This study follows a minibinder of 63 residues designed against the cell shape determination protein CcmA from *Arenimonas*, or possibly one domain of it. Residue numbers run sequentially along each chain.

Target sequence: MLGSKKNKLSANGTDRIETLIGPQVVIRGDLQFSGGLYIEGKVYGKVIAGEGADSLLTLAPGGLIEGAIQAPKAVISGQLLGDLHSSERVELTETARIQGNVHYRLLEITAGAAVSGQLIHDQAV

Starting binder sequence: MKTLILKIEQPNGESEVTLKFDPEKNSGKEIIAMIYQVVKNSSGEDPKFTIDEEALKELLAQQ

The predicted pose of the binder on its target:
Amino acid sequence: MLGSKKNKLSANGTDRIETLIGPQVVIRGDLQFSGGLYIEGKVYGKVIAGEGADSLLTLAPGGLIEGAIQAPKAVISGQLLGDLHSSERVELTETARIQGNVHYRLLEITAGAAVSGQLIHDQAV
Amino acid sequence: MKTLILKIEQPNGESEVTLKFDPEKNSGKEIIAMIYQVVKNSSGEDPKFTIDEEALKELLAQQ
């Protein structure tokens, strides 16, 4: 059973994990999830949280998503080539590299993170 | 870790971005560059922003 620490978000995003995509996994196509998804590998497609889900996407250092992310909560420590749409909270850690636009309600950025697109505050989901 | 709150006025209203940094790892120059990047990447031709001046002064004095 993966443990959960509910009193803080971890920088590596391991507080809640229902699904782990290991570093040698390559997915070509869209991925729908609910709950905690931790990606260490590569996804060429969209990563989309299911409707009404209390979901957290964590993209680990060294992980890659080329496509898009749509999730209520996201912690980015790896590379995103495409847009991120979050309805609740985005955390970009020091290793985050995003080439695309970031749509957020709440945004936390740690020094070292890089975004080459626009940071767009969305007031309504 | 230390935090700064950056309030940015955008065409669709005011937003807040929380900036995190480590005073032992990040120089004042790096933090200013980070602020500039966030402001520039927050859409609009001429975004207006505010920052906690006292927090910024304390940060720069630690350099």
């Amino acid at each position: 059973m993966l443990g959960s620490k509910k009193n803080k978000l971890s920088a590596n995003g391991t507080d809640r994990i229902e699904t782990l995509i290991g570093p040698q996994v390559v997915i070509r196509g869209d991925l729908q999830f609910s709950g905690g998804l931790y990606i260490e590998g590569k996804v060429y497609g969209k990563v989309i949280a299911g409707e009404g889900a209390d979901s957290l996407l964590t993209l680990a250092p060294g992980g890659l998503i080329e496509g898009a992310i749509q999730a209520p909560k996201a912690v980015i420590s790896g590379q995103l080539l495409g847009d991120l749409h979050s309805s609740e909270r985005v955390e970009l850690t020091e290793t985050a590299r995003i080439q695309g636009n970031v749509h957020y309600r709440l945004l936390e950025i740690t020094a070292g993170a890089a975004v080459s697109g626009q940071l767009i505050h969305d007031q309504a989901v | 870790m230390k935090t700064l709150i950056l309030k940015i006025e955008q065409p669709n209203g005011e937003s807040e971005v929380t900036l995190k940094f480590d005073p032992e790892k990040n120089s004042g120059k790096e933090i200013i560059a980070m602020i500039y990047q966030v402001v520039k990447n927050s859409s609009g031709e001429d975004p207006k922003f505010t920052i906690d001046e006292e927090a910024l002064k304390e940060l720069l004095a630690q350099q």

No binding was ever measured here: structures and outcomes alike were computed by a structure prediction model.

In the predicted complex, the binder laid its second strand beside a target strand running from Leu107 to Ala111. Backbone hydrogen bonds joined binder Thr18 to target Leu107 and Ile109, and binder Lys20 to target Ile109 and Ala111. Lys20 also formed a salt bridge with target Glu108. Binder Val17 rested against target Tyr104, Leu107 and Ile109, while Ser15 hydrogen-bonded to Tyr104. From the binder's first helix, Met34 covered target Ile109, Thr110 and Ala111, Val38 met Leu119, and Asn41 bonded to the backbone of Val115 and Gly117. Loop residues Gln10 and Asn12 reached the backbone of target Leu119 and His121. Each mutant below was made from the best design so far, at first this one.

## Ser15, Lys20 and Phe21

The first mutant combined Ser15→Val, Lys20→Asp and Phe21→Leu, all on the binder's second strand. Ser15 hydrogen-bonded to target Tyr104 and lay against His121; Lys20 paired with Glu108; Phe21 only grazed Ala111.

The predicted outcome of these substitutions for engagement of the target was a large loss, and the starting design was kept. The model gave no trustworthy placement, so new contacts cannot be read. Asp20 would put a negative charge near target Glu108, a likely contributor.

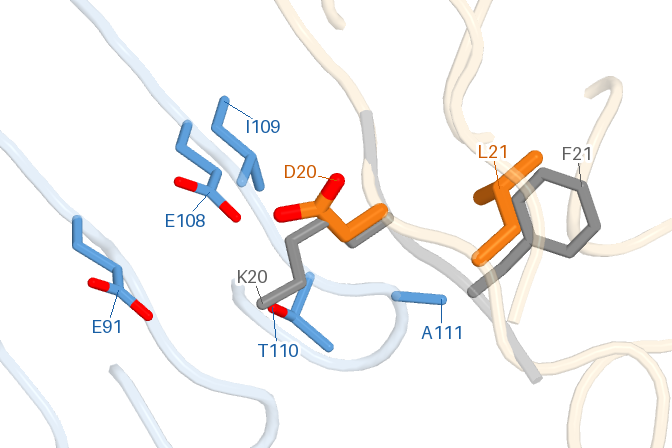
Lys20→Asp and Phe21→Leu, laid onto the earlier design's pose, with the old side chains gray, the new ones orange and target residues, including Glu108 and Ala111, blue. Only one of the repeated predictions is pictured each time, with dashes for its possible hydrogen bonds; some don't hold up in repeat predictions, and the text doesn't count them.

## Glu16, Thr18 and Leu19

This mutant carried Glu16→Arg, Thr18→Ile and Leu19→His. Glu16 had slight contact with target Tyr104 and Leu107, and Leu19 with Ile109. Thr18 made backbone hydrogen bonds to Leu107 and Ile109 and touched Glu108.

Computed scoring of the trio against the target placed it far below the running best, which stayed unchanged. With no reliable pose, the contacts do not explain the result or show which substitution mattered most.

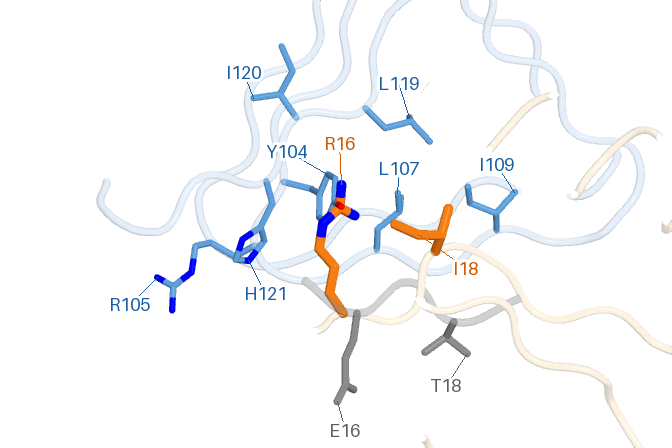
Thr18→Ile and Glu16→Arg, laid onto the earlier design's pose, near target Tyr104, Leu107 and Ile109.

## Glu16, Lys20 and Phe21

Here Glu16→Leu, Lys20→Arg and Phe21→Met were combined. The original Glu16 grazed Tyr104 and Leu107, Lys20 held its salt bridge to target Glu108, and Phe21 brushed Ala111.

Compared with the running best, this mutant was predicted to reduce affinity for the target severely. It was not carried forward. Arg20 kept the positive charge, so charge alone evidently did not secure the interface in this combination, but the uncertain pose leaves the cause open.

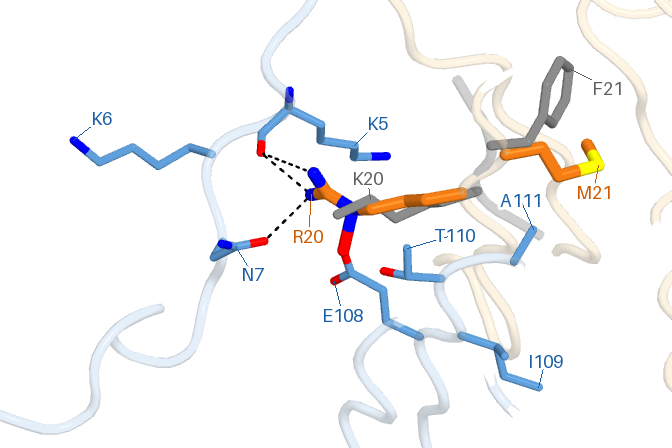
Lys20→Arg and Phe21→Met, with target Glu108, Ile109, Thr110 and Ala111 among the residues drawn.

## Ser15, Glu16 and Phe21

The next mutant joined Ser15→Leu, Glu16→Phe and Phe21→His. Ser15 supplied a hydrogen bond to target Tyr104 and contact with His121; Glu16 and Phe21 touched the target only lightly.

Modelled binding to the target, given these three substitutions, dropped sharply, and the starting design remained the best so far. No dependable contacts emerged. Leucine cannot replace serine's side-chain hydrogen bond, which may have contributed.

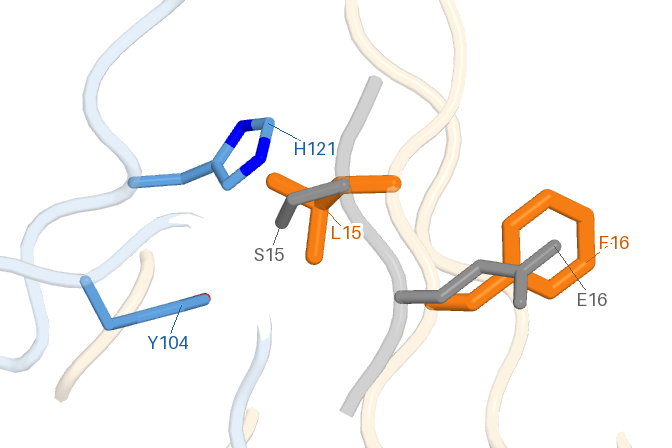
Ser15→Leu and Glu16→Phe beside target Tyr104 and His121.

## Met1, Phe21 and Asn26

Met1→Leu, Phe21→Met and Asn26→Pro were introduced together. Met1, at the binder's start, had slight contact with target Thr110. Phe21 and the loop residue Asn26 both skirted Ala111.

The predicted outcome for engagement of the target was a loss, though not among the largest, and the mutant was set aside. Its pose was too uncertain to assign contacts. Proline restricts the backbone, so the change in loop 26 may have mattered, but nothing separates it from the other two.

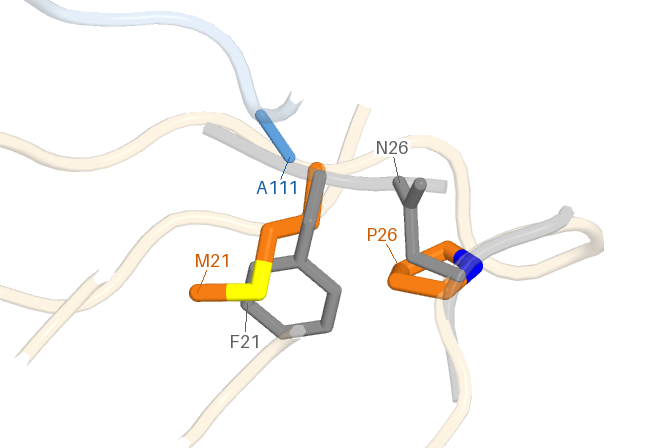
Phe21→Met and Asn26→Pro near target Ala111.

## Glu14 and Lys20

This mutant paired Glu14→Lys with Lys20→Tyr. Glu14, on the second strand, lightly touched target His121 and Gln123, while Lys20 combined its salt bridge to Glu108 with contact against Thr110.

Computed scoring placed the pair below the running best, which was retained. The new contacts could not be assigned with confidence. Tyrosine lacks lysine's positive charge, so loss of the pairing with Glu108 is a plausible part of the result.

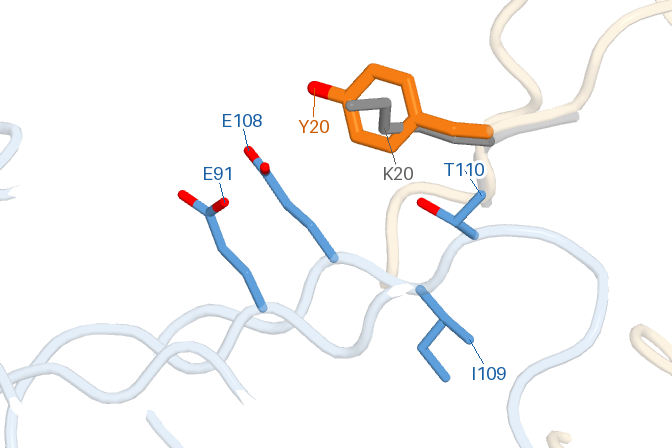
Lys20→Tyr near target Glu91, Glu108, Ile109 and Thr110.

## Glu14, Glu16 and Val17

Glu14→Asp, Glu16→Met and Val17→Thr were made at neighboring strand positions. Glu14 and Glu16 were marginal contacts; Val17 was the substantial one, lying against target Tyr104, Leu107 and Ile109.

Compared with the running best, the mutant was predicted to reduce affinity for the target, and the starting design stayed in place. No firm pose was available. Threonine is more polar than valine, which may suit this largely hydrophobic contact less well.

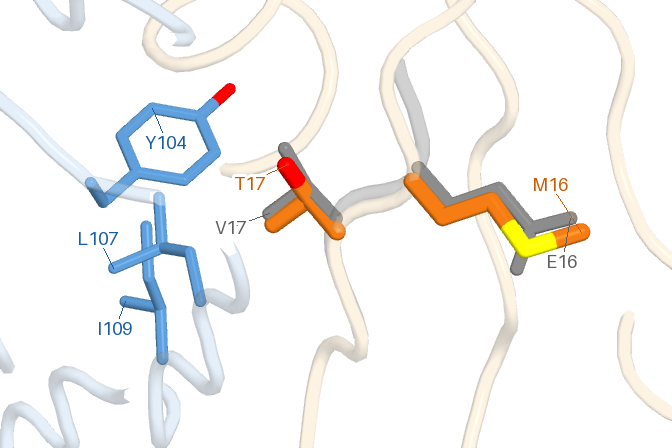
Val17→Thr and Glu16→Met near target Tyr104, Leu107 and Ile109.

## Ser15, Val17 and Ser43

The substitutions here were Ser15→Thr, Val17→Ala and Ser43→Glu. Ser15 bonded to target Tyr104, Val17 filled space against Tyr104, Leu107 and Ile109, and Ser43, on the helix, grazed Gln118, Leu119 and Ile120.

Predicted binding to the target dropped, and the mutant was not carried forward. The model did not settle its contacts. Alanine offers a smaller hydrophobic surface than valine, a possible contributor, although the three changes were never separated.

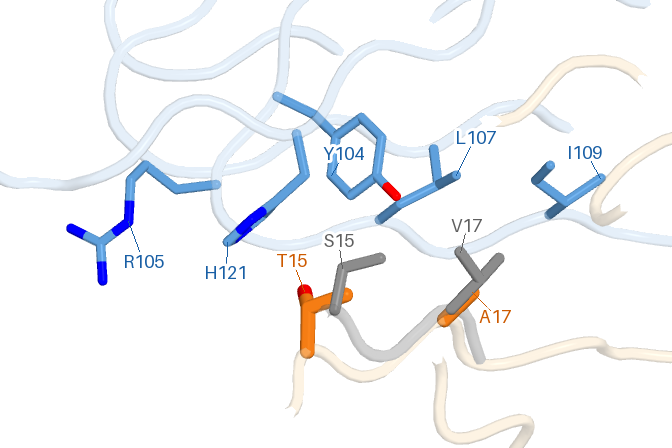
Ser15→Thr and Val17→Ala, with target Tyr104, Leu107, Ile109 and His121 among the residues drawn.

## Val17, Leu19 and Met34

Val17→Ile, Leu19→Tyr and Met34→Phe changed two strand residues and one on the helix. Val17 and Met34 both had broad contact with the target strand; Leu19 only skimmed Ile109.

The predicted outcome for engagement of the target was no clear change, so the starting design was kept. Ile17 retained its predecessor's contacts and Tyr19 met Ile109 and Ala111, but Phe34 touched only Ala111. Binder Lys25 gained a salt bridge to target Glu94, and Val38 moved from Leu119 to Ile109. Gains and losses may have offset one another.

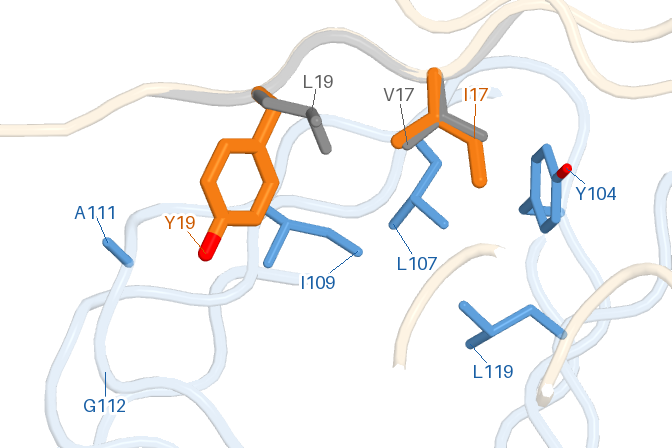
Val17→Ile and Leu19→Tyr, with target Tyr104, Leu107, Ile109 and Ala111 among the residues drawn.

## Lys20 and Val38

Lys20→Glu was paired with Val38→Ser. Lys20 formed the salt bridge to target Glu108, and Val38, on the helix, rested against Leu119.

Computed scoring of this pair placed it far below the running best, which did not change. No reliable interface was produced. Glu20 would bring like charge toward Glu108, while serine is smaller and more polar than valine; either could have contributed.

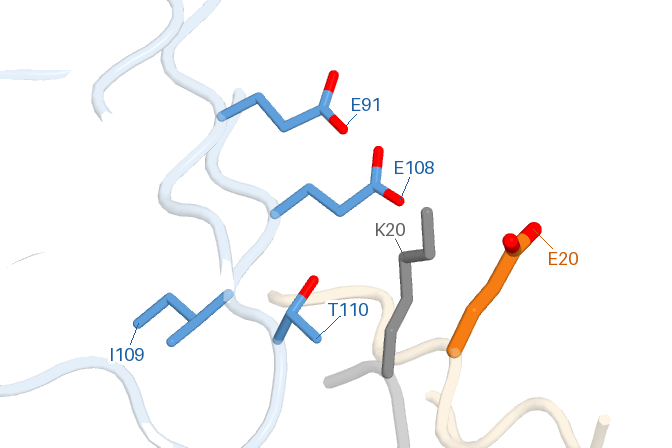
Lys20→Glu, laid onto the earlier design's pose, near target Glu91, Glu108, Ile109 and Thr110.

## Gln10 and Gln37

This mutant had Gln10→Glu and Gln37→Arg. The side chain of Gln10 hydrogen-bonded to the backbone of target Leu119. Gln37, on the helix, held no lasting contact.

Compared with the running best, the pair was predicted to reduce affinity for the target, and it was dropped. Glu10 lost the bond to Leu119 and merely grazed His121; Arg37 stayed clear of the target. Replacing a neutral amide with a charged side chain probably disfavored the loop contact, although the pair was not split.

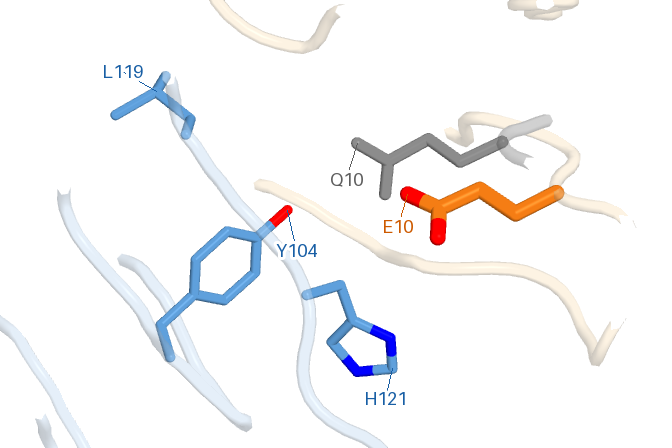
Gln10→Glu near target Tyr104, Leu119 and His121.

## Glu16, Lys20 and Ser42

Glu16→Asp, Lys20→Glu and Ser42→Glu were combined. Glu16 had its slight contact with Tyr104 and Leu107, Lys20 its salt bridge to Glu108, and Ser42, on the helix, a light touch on Leu119.

Modelled binding to the target dropped steeply, leaving the starting design as the best so far. The pose was again unreliable. As with the other acidic replacements at position 20, repulsion from Glu108 is a likely factor, but not an isolated one.

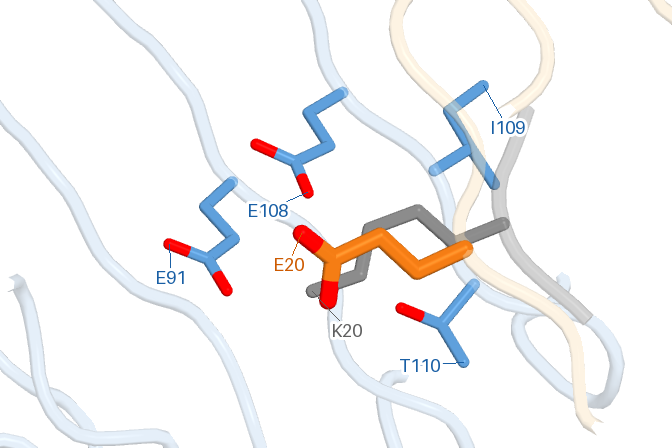
Lys20→Glu, laid onto the earlier design's pose, near target Glu91, Glu108, Ile109 and Thr110.

## Met34

Met34→Phe was made alone. Met34 sat on the helix side facing the target strand, covering Ile109, Thr110 and Ala111.

The predicted outcome of this substitution for engagement of the target was an improvement, and the mutant became the best design so far. Phe34 kept all three contacts. Binder Phe21 now rested on Ala111, and Val38 shifted from Leu119 to Ile109. The larger aromatic side chain probably suited this shallow hydrophobic patch.

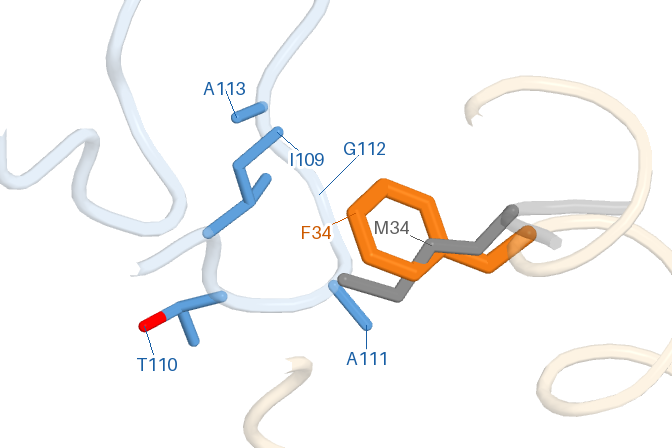
Met34→Phe, with target Ile109, Thr110 and Ala111 among the residues drawn.

## Thr18, Asn41 and Ser43

To the design with Phe34 were added Thr18→Val, Asn41→Gln and Ser43→Gly. Thr18 had backbone bonds to Leu107 and Ile109 and contact with Glu108. Asn41 bonded to the backbone of Val115 and Gly117 and touched Leu119; Ser43 had no lasting contact.

Computed scoring placed this trio above the running best, and all three were carried forward. Val18 and Gln41 preserved those contacts, while Val17 and Val38 lost theirs with Ile109. The contacts do not explain the gain, and no single substitution can claim it.

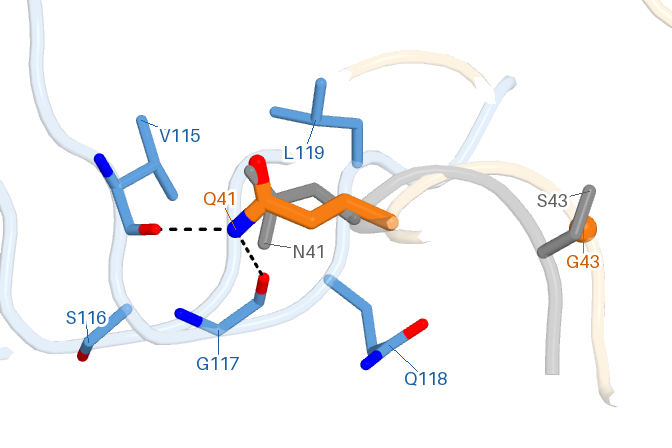
Asn41→Gln and Ser43→Gly near target Val115, Ser116, Gly117, Gln118 and Leu119.

## Glu45

Glu45→Pro was tested by itself. Glu45 lay in the loop after the helix and had no lasting contact with the target.

Compared with the running best, it was predicted to preserve affinity for the target at about the same level, and it was not carried forward. Pro45 also stayed clear of the target, consistent with a position that has little direct part in the interface.

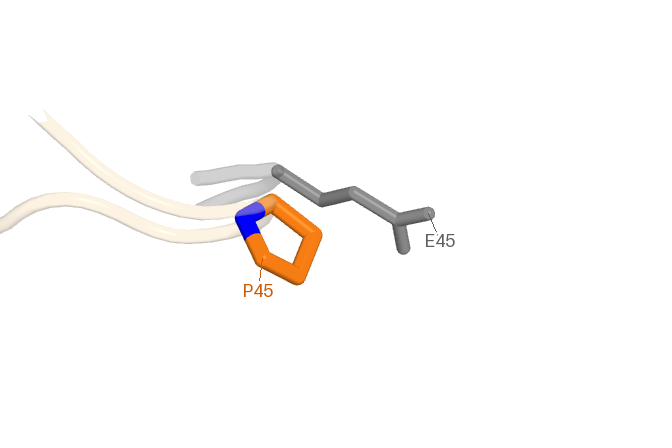
Glu45→Pro, with no target residue close enough to be drawn.

## Val17, Leu19 and Tyr36

Val17→Ile, Leu19→Met and Tyr36→Glu were added together. Val17 contacted target Tyr104 and Leu107, Leu19 grazed Ile109, and Tyr36, on the helix, did not hold onto the target.

Predicted binding to the target rose, and the mutant became the best design so far. Ile17 kept both contacts, Met19 remained marginal, and Glu36 stayed away. Isoleucine's extra bulk may have helped, but the unchanged contacts do not settle which substitution was responsible.

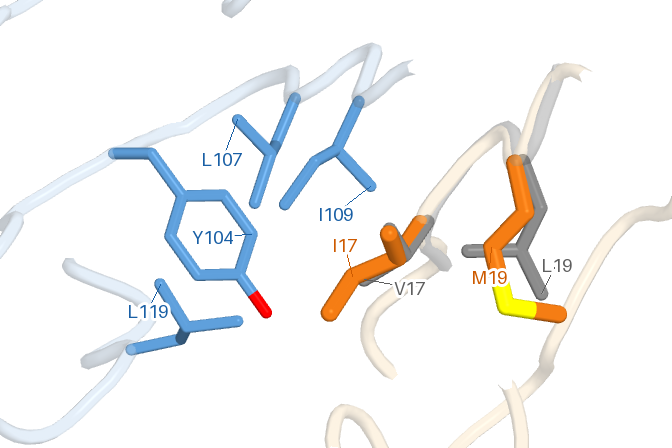
Val17→Ile and Leu19→Met near target Tyr104, Leu107, Ile109 and Leu119.

## Phe21 and Glu45

Phe21→Ile was combined with Glu45→Pro. Phe21 rested on target Ala111, while Glu45 had no lasting contact.

The predicted outcome for engagement of the target was an improvement, and both substitutions were carried forward. Ile21 still covered Ala111. Elsewhere, Gln10 gained a bond to the backbone of His121, Lys25 a salt bridge to Glu94, and Val38 renewed contact with Ile109. Since Glu45→Pro alone had been level on an earlier background, Ile21 is the likelier contributor, though this is not proven.

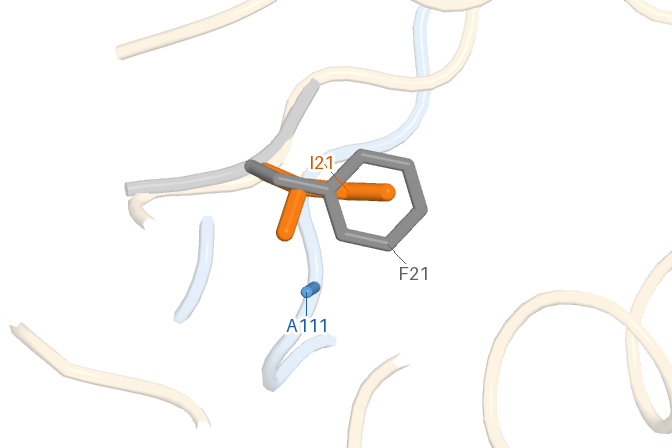
Phe21→Ile near target Ala111.

## Asn12 and Asn26

The last mutant carried Asn12→Asp and Asn26→Arg. Asn12 bonded to the backbone of His121 and lay against Gln123; Asn26 skirted Ala111.

Computed scoring placed the pair level with the running best, so it was not adopted. Arg26 gained a salt bridge to Glu94 and a bond to the backbone of Ala111. Asp12, however, kept only slight contact with Gln123, Gln10 lost its bonds to Leu119 and His121, and Ser15 lost its bond to Tyr104. The new charge pairing may have offset these losses.

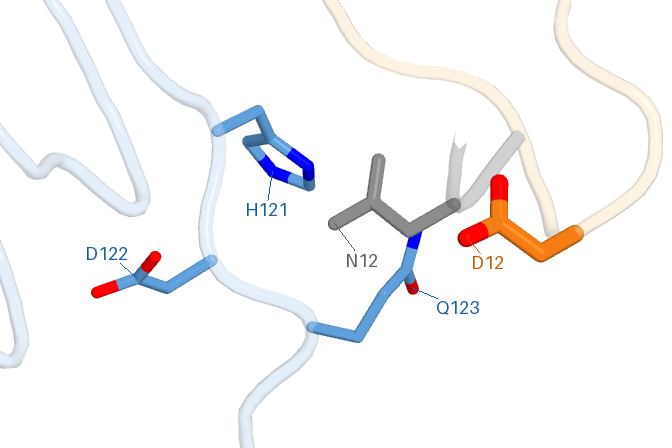
Asn12→Asp near target His121, Asp122 and Gln123.

## The final design

The best design overall was the mutant that added Ile21 and Pro45, predicted to be far better than the starting design.

Final binder sequence: MKTLILKIEQPNGESEIVMKIDPEKNSGKEIIAFIEQVVKQSGGPDPKFTIDEEALKELLAQQ

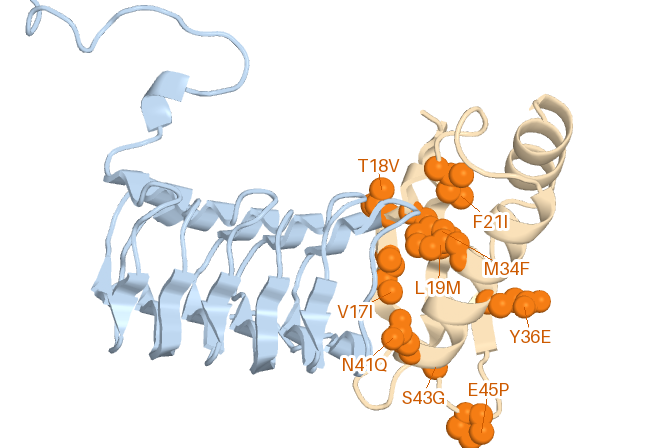
The whole final complex, with the target pale blue, the binder pale orange, and side chains that differ from the start shown as orange spheres.

## What this target wants from a binder

The predictions favor a binder strand beside target residues 107 to 111, with a helix covering the same stretch. At position 20 they favor lysine, paired with target Glu108. Aspartate, glutamate, tyrosine and even arginine all appeared in losing mutants, always in company, so acidic residues look especially risky but no replacement was judged alone.

Position 34 gives the clearest lesson: phenylalanine improved on methionine by itself. At position 17 a branched hydrophobic residue is favored; isoleucine entered a better mutant, whereas threonine and alanine appeared in worse ones. Isoleucine also seems to suit position 21, over Ala111, while leucine, methionine and histidine occurred only in losing combinations.

Around the edge, small polar Ser15 is worth keeping for Tyr104, as are neutral Gln10 and Asn12 for the backbone near Leu119 and His121. Gln41 keeps the helix bonded to the backbone of Val115 and Gly117. Replacing Glu16 never accompanied a gain, though its own contacts were slight. Positions 36, 43 and 45 offer little direct contact, so changes there call for caution when assigning credit.